User: How does this starting design, a 92-residue minibinder, sit on small ribosomal subunit protein bS6?

Target: MYYENVFIFSGQLSQKSADDKLEESLEVIKKSGGKILKKESWGLRDLAYKIKKNSKGYYYMINCECKSSAFEEFHTKVKQDLSFLRFLNIKIKEVNKEASMLSESSEK

Starting design: QLELAKRFEPYLVIILGEQVRRNIEYDLREGPEKDRPELERLLSELEAALAVYKRTGSPVAAVRIMRAVKEYSRKFKVEFDFSGPIEEFLNQ

Here is the predicted structure of the unmutated complex.
């Protein structure tokens, strides 16, 4: 099954620490037998309101092929890890090469 | 519902809406003809709400996007998994 995933990590992290958080999250997917198909960094962005006292977050977007059970650990991470702010996972029908969400935000 | 929508992360709303739009477009191309009327209605509603939301950031438009997303997910058995206010809205 193909999925689109978005992760938001604490803006108080260094860029390197945020990248490390992403790699940790990717390892969760890989341990479940998943394959990472696409990975994009959206950079540090403003949040609509504070999350765990953060006003900014590092946005990452990835596409993967895996079982939906691979994502169960992320609910635990949101509750237990102050640096893990939000996640989104949605089943997709096909992997998109050129995501429209990149054109407006990542250029600026 | 409106107060909850004020807490949606705007990029997540747009990402989710756009991905569901692509799923509906795929289903219109590859799916059975019997689903076409419902899919076309959902697509029209979703596109209209996305256009307003991208222009205004309106919580009302965000609710419209999420209602279309929820209806599509339930009727066409498409999984998603979220955290935060979007999860609260979709699980009601």
């Amino acid at each position: 099954m193909y999925y689109e995933n978005v992760f938001i990590f604490s803006g108080q992290l260094s860029q390197k620490s945020a990248d490390d958080k992403l790699e940790e999250s990717l390892e969760v997917i890989k341990k479940s037998g998943g394959k990472i198909l696409k990975k994009e960094s959206w950079g540090l962005r403003d949040l609509a309101y504070k999350i765990k006292k953060n006003s900014k977050g590092y946005y990452y977007m990835i596409n993967c092929e895996c079982k939906s059970s691979a994502f169960e650990e992320f609910h635990t991470k949101v509750k237990q890890d102050l640096s893990f702010l939000r996640f989104l996972n949605i089943k997709i029908k096909e992997v998109n090469k050129e995501a429209s969400m990149l054109s407006e935000s990542s250029e600026k | 519902q409106l107060e909850l929508a004020k807490r949606f992360e705007p990029y997540l709303v747009i990402i989710l809406g756009e991905q569901v739009r692509r799923n509906i477009e795929y289903d219109l191309r590859e799916g059975p003809e019997k689903d076409r009327p419902e899919l076309e209605r959902l697509l029209s509603e979703l596109e209209a709400a996305l256009a307003v939301y991208k222009r205004t950031g309106s919580p009302v438009a965000a609710v419209r996007i999420m209602r279309a997303v929820k209806e599509y997910s339930r009727k066409f058995k498409v999984e998603f998994d979220f955290s935060g206010p979007i999860e609260e809205f979709l699980n009601q």

Model: Its second helix lies across the target's sheet, while binder residues 79 to 83 pair with the target's strand from Phe87 to Lys91. Every structure and binding effect described here is computed, not measured.

User: What does N23Y do?

Model: The binder's Asn23, in the second helix, hydrogen-bonds to the backbone of target Lys91 and Lys93. With tyrosine, predicted binding is far weaker. No reliable pose emerges, perhaps because the ring is too bulky.

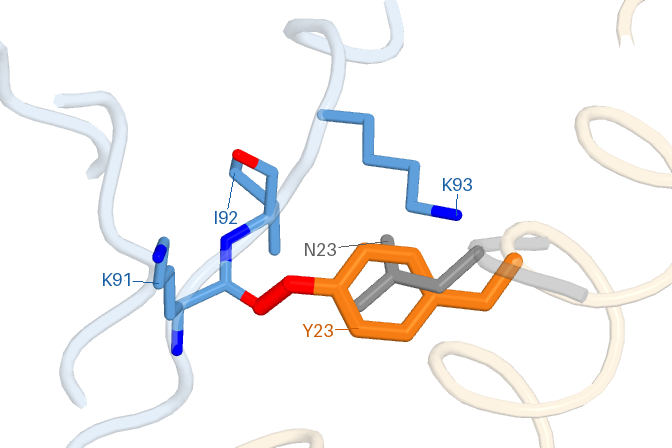
N23Y beside target Lys91, Ile92 and Lys93, with the old side chain gray, the new one orange and target residues blue. Here and below, any dashes link polar atoms that lie close in one sampled model; the text goes by what most predictions agree on, which may be fewer bonds.

User: And Y72N?

Model: Tyr72, in the binder's fourth helix, only grazes target Lys93. Predicted binding is essentially unchanged. Asparagine makes no lasting contact, suggesting that touch matters little.

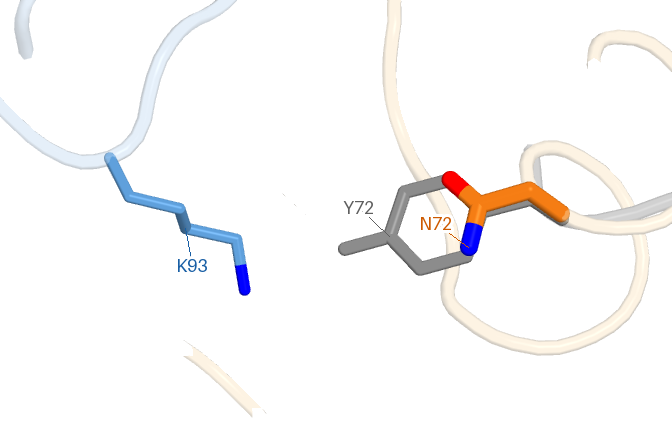
Y72N near target Lys93.

User: What about F8V with F80Q?

Model: The binder's loop residue Phe8 brushes target Ala48 and Tyr49, and its strand residue Phe80 rests on target Ile90. The mutant comes out level in the prediction. Valine skims target Tyr49 and glutamine skims Asn89 and Ile90, so neither ring seems essential.

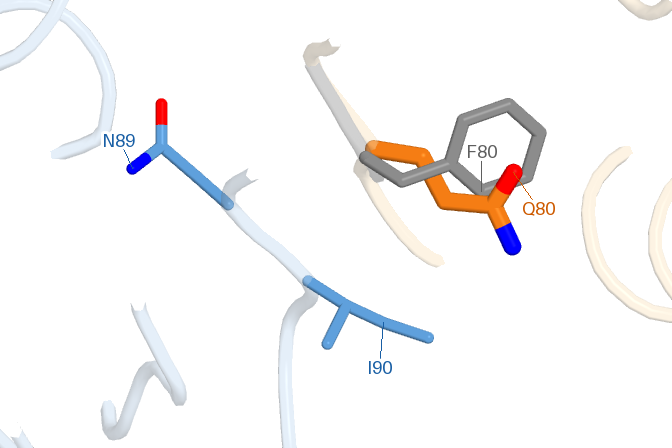
F80Q beside target Asn89 and Ile90.

User: Y11I together with Q19S?

Model: In the binder's second helix, Tyr11 lies against target Arg45 and Tyr59, while Gln19 hydrogen-bonds to target Glu4 and touches Ile90 and Ile92. This mutant is expected to be a stronger binder and becomes the running best. Isoleucine keeps target Tyr59, and serine keeps Glu4 and Ile90. Smaller side chains may seat the helix better, though neither change can be credited alone.

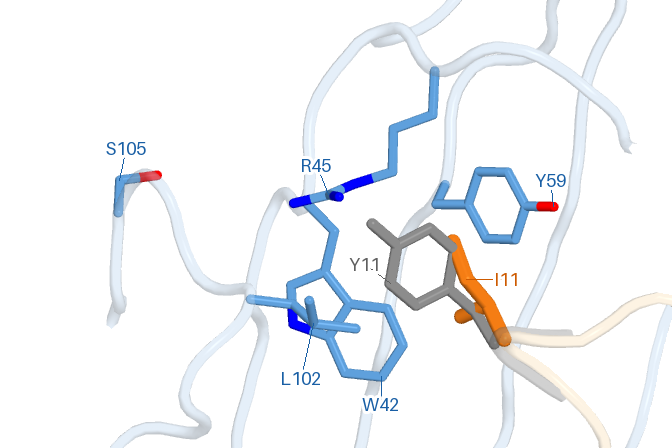
Y11I among target Trp42, Arg45 and Tyr59.

User: On that background, E9D?

Model: Glu9, in a binder loop, touches target Ile51 and forms a salt bridge with Arg86. The prediction hardly moves. Aspartate hydrogen-bonds to target Tyr59, while binder Arg7 loses its bond to target Tyr49, so gains and losses may cancel.

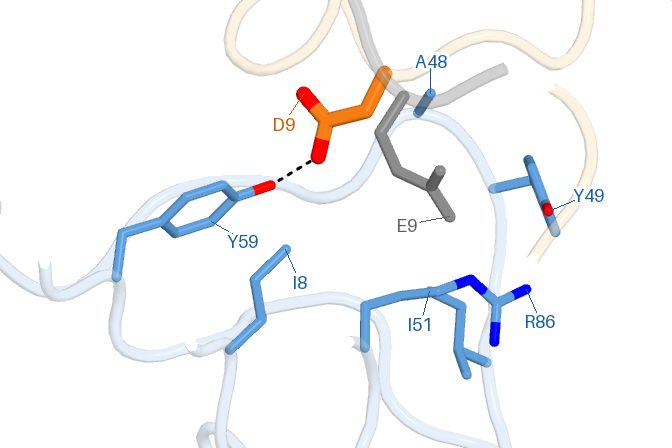
E9D with target Ile51, Tyr59 and Arg86.

User: K6F?

Model: Lys6, in the binder's first helix, scarcely reaches target Tyr49. Predicted binding stays similar. Phenylalanine is just as peripheral, which probably explains it.

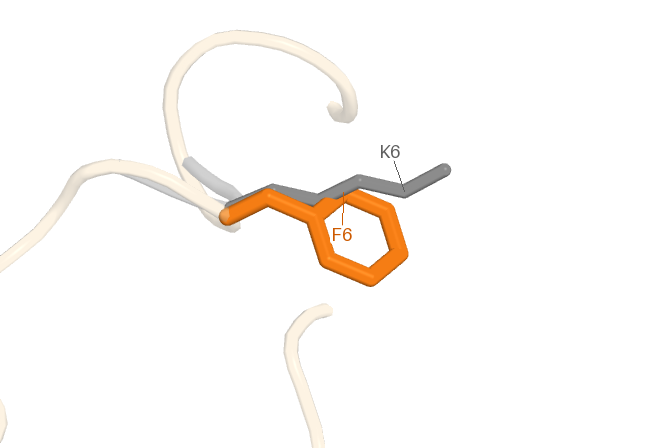
K6F, with no target residue close enough to draw.

User: How does D81K fare?

Model: The binder's strand residue Asp81 hydrogen-bonds to target His75, touches Phe87 and pairs backbones with Asn89. The mutant ties with the running best in the prediction. Lysine retains only the backbone pairing, which may be what counts.

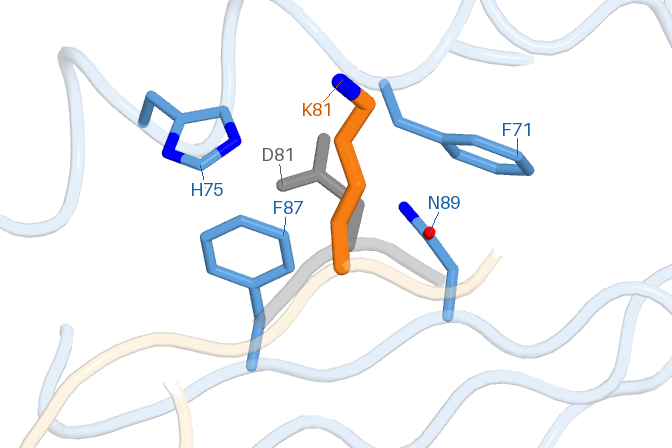
D81K near target His75, Phe87 and Asn89.

User: And K77E?

Model: Lys77, in a binder loop, lightly touches target Lys91. Reversing its charge leaves predicted binding about the same. Glutamate's contact is equally faint, probably too faint for charge to matter.

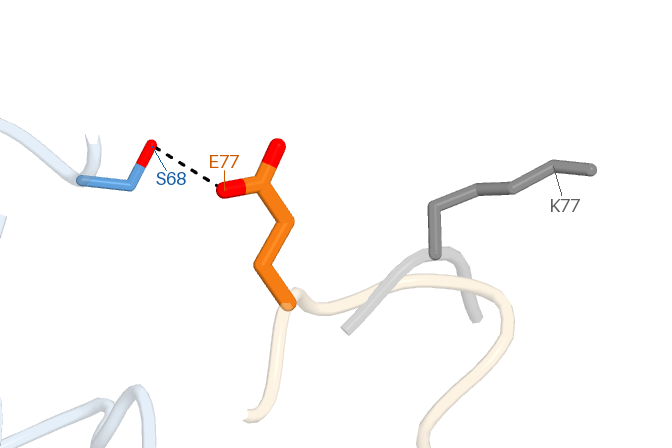
K77E near target Ser68, with the old binder overlaid on the new pose.

User: What about Y72W?

Model: This replaces binder Tyr72, with its glancing contact to target Lys93, and is predicted to diminish binding. Tryptophan finds no stable contact, and binder Val78 and Glu79 lose their hold on target Lys91. The larger ring may displace that loop.

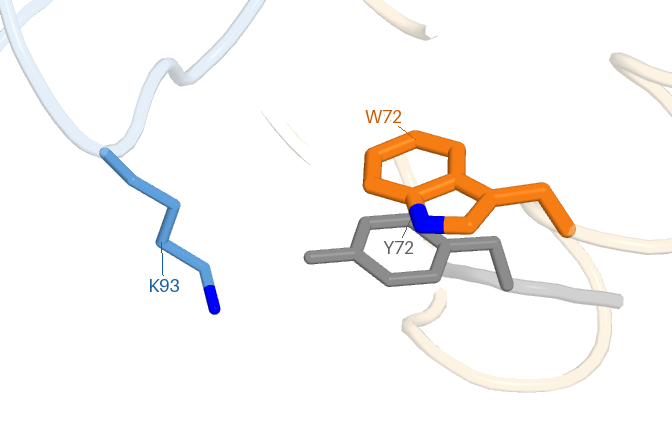
Y72W near target Lys93.

User: Y26F?

Model: Tyr26, in the binder's second helix, leans on target Lys93 and Glu94. Predicted binding holds steady. Phenylalanine keeps both contacts, so the hydroxyl looks dispensable.

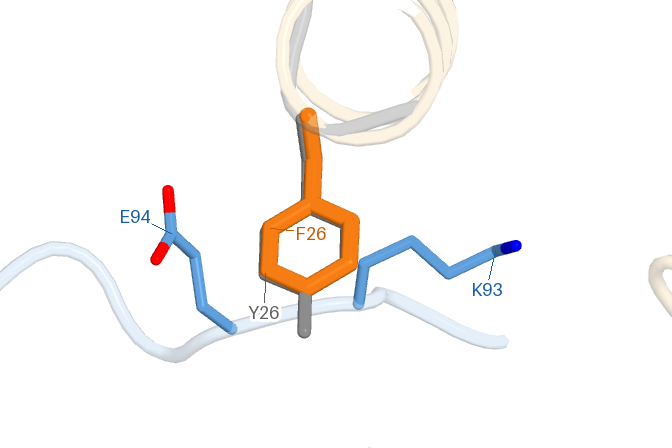
Y26F beside target Lys93 and Glu94.

User: P10K with G84E?

Model: The binder's helical Pro10 sits against target Ala48, and its loop residue Gly84 grazes target Arg86. The pair is neutral in the prediction. Lysine has no steady partner, while glutamate gains a backbone hydrogen bond with target Arg86, possibly an even trade.

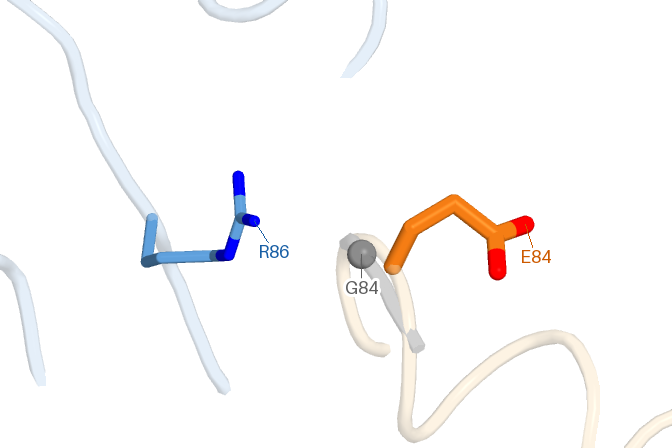
G84E beside target Arg86.

User: N23Q with F82L?

Model: Binder Asn23 bridges the backbone of target Lys91 and Lys93, and Phe82, in the binder's strand, presses on target Leu88. The mutant comes out behind in the prediction. Leucine still meets Leu88, but glutamine bonds only to Lys91. Its extra length may spoil the bridge, although the two changes aren't separated here.

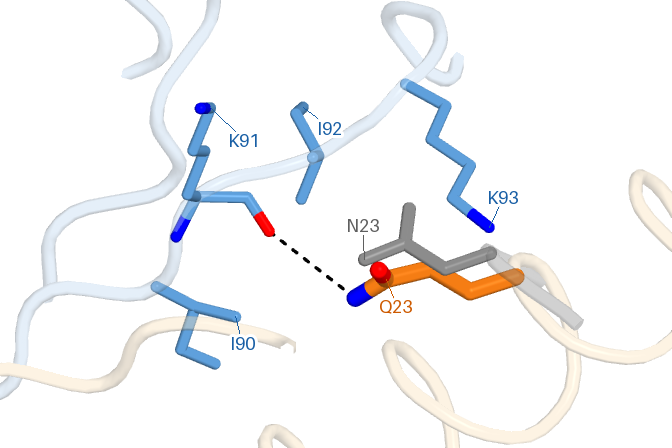
N23Q along target Ile90 to Lys93.

User: What does D81S do?

Model: Binder Asp81 contacts target His75, Phe87 and Asn89. Serine is predicted to boost binding, and joins the running best. It keeps the hydrogen bonds to target His75 and Asn89 and settles against Asn89. A compact, neutral hydrogen-bonding group may fit here more comfortably than aspartate or lysine.

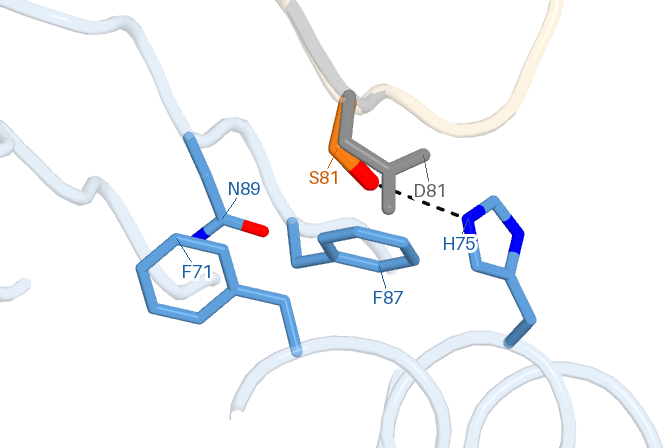
D81S near target His75, Phe87 and Asn89.

User: And N23Y on this running best?

Model: Binder Asn23 still bonds to target Lys91 and Lys93. The mutant is expected to be a much weaker binder. Tyrosine bonds to the backbone of target Lys91 and Ile92, but the helix loses its hydrogen bond to target Glu4 and its salt bridge to Glu94. The ring probably pushes it out of position.

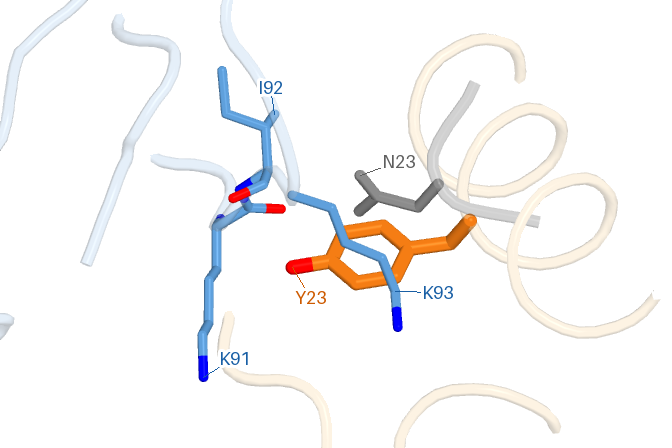
N23Y beside target Lys91, Ile92 and Lys93.

User: N23I?

Model: This swaps the same backbone-binding amide for a branched hydrocarbon. Predicted binding is far weaker. Isoleucine touches target Ile92 and Lys93, but its side chain cannot hydrogen-bond, likely leaving the target's backbone groups unsatisfied.

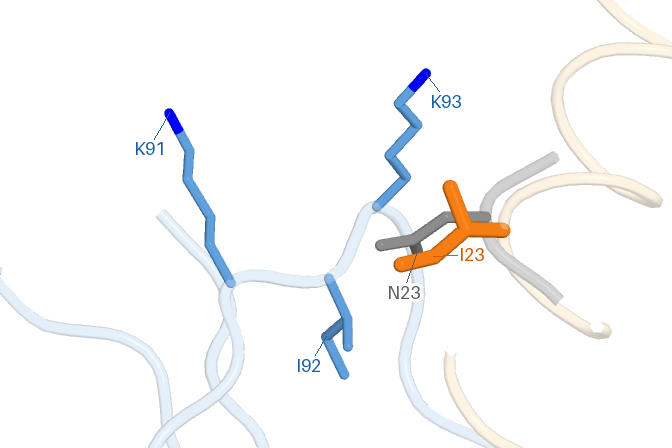
N23I beside target Lys91, Ile92 and Lys93.

User: How about E9W?

Model: Binder Glu9 now hydrogen-bonds to target Tyr59 and the backbone of Ala48. Tryptophan comes out behind in the prediction. It spreads over target Ile8, Leu47, Ala48, Tyr49, Ile51 and Arg86, but binder Arg7 and Pro10 lose their grip on the target's loop. Its bulk seems to crowd out its neighbors.

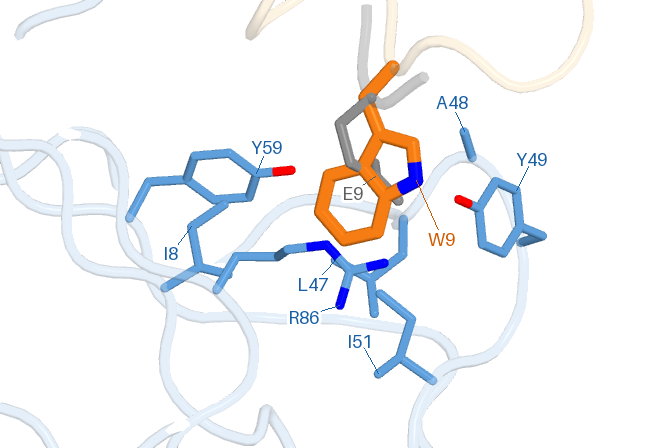
E9W among target Ala48, Tyr49, Ile51 and Arg86.

User: N23S?

Model: This shortens binder Asn23, the link to target Lys91 and Lys93, and is predicted to diminish binding. Serine touches Lys93 but makes neither backbone bond, presumably for lack of reach.

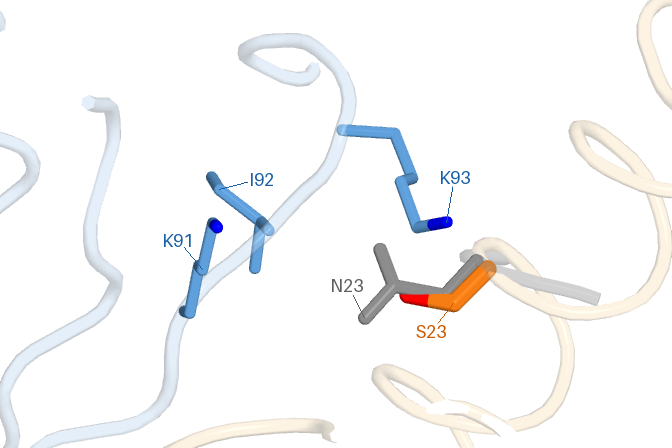
N23S beside target Lys91, Ile92 and Lys93.

User: F82A?

Model: Binder Phe82 rests on target Leu88. With alanine, predicted binding is much stronger, making this the running best. Alanine only brushes target Phe87 and Leu88, binder Leu12 gains target Arg86, and binder Ser81 loses its bond to target His75. These contacts don't explain so large a gain, though removing the ring may relieve crowding.

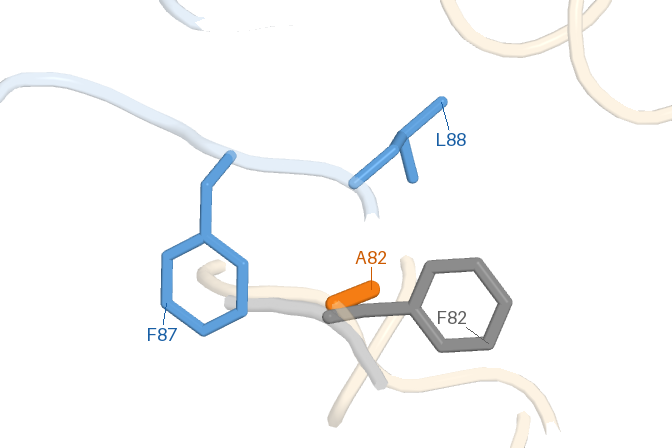
F82A beside target Phe87 and Leu88.

User: And S81R?

Model: Binder Ser81 now just pairs backbones with target Asn89. Arginine leaves predicted binding much the same, so serine stays. The longer side chain keeps the pairing, touches Asn89 and hydrogen-bonds to target His75, perhaps offset by the cost of holding it still.

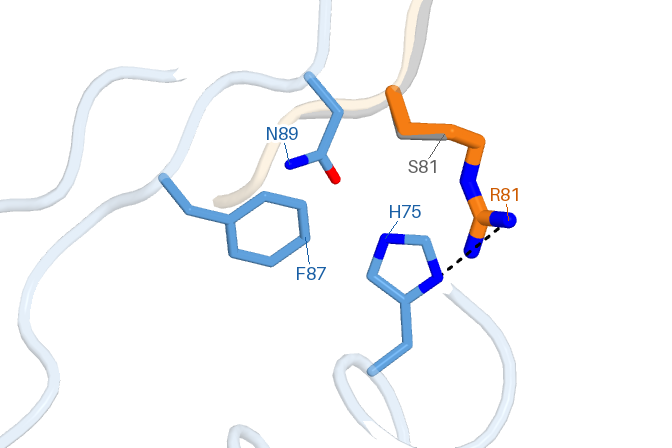
S81R near target His75, Phe87 and Asn89.

User: Which design is best overall?

Model: The one carrying Y11I, Q19S, D81S and F82A: QLELAKRFEPILVIILGESVRRNIEYDLREGPEKDRPELERLLSELEAALAVYKRTGSPVAAVRIMRAVKEYSRKFKVEFSASGPIEEFLNQ

It is expected to be a far stronger binder than the start, and its interface is confidently modelled.

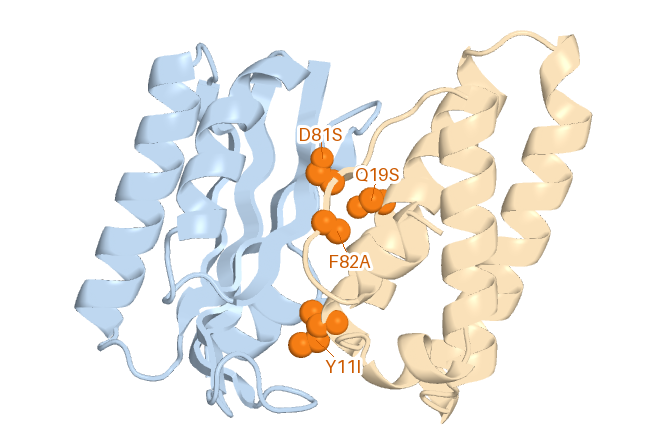
The final complex, with the target pale blue, the binder pale orange and changed side chains as orange spheres.

User: What does this target want from a binder?

Model: The predictions favor a helix across the target's sheet and a strand paired with its Phe87, Asn89 and Lys91. The clearest preference is asparagine at binder position 23, whose amide reaches the backbone of both target Lys91 and Lys93. The binder's strand does well with serine or arginine at 81 and a small alanine at 82, and its helix with Ile11 and Ser19 as a pair.

In the model, binder Leu12, Ile15 and Leu16 cover the target's hydrophobic patch, while binder Arg22, Asp27 and Arg29 form salt bridges with target Glu4, Lys93 and Glu94, though no mutant tests these. Binder positions 6, 8, 10, 26, 77, 80 and 84 tolerate the changes tried. The predictions argue against replacing binder Asn23, and against tryptophan at 9 or 72, where added bulk appears to cost neighboring contacts.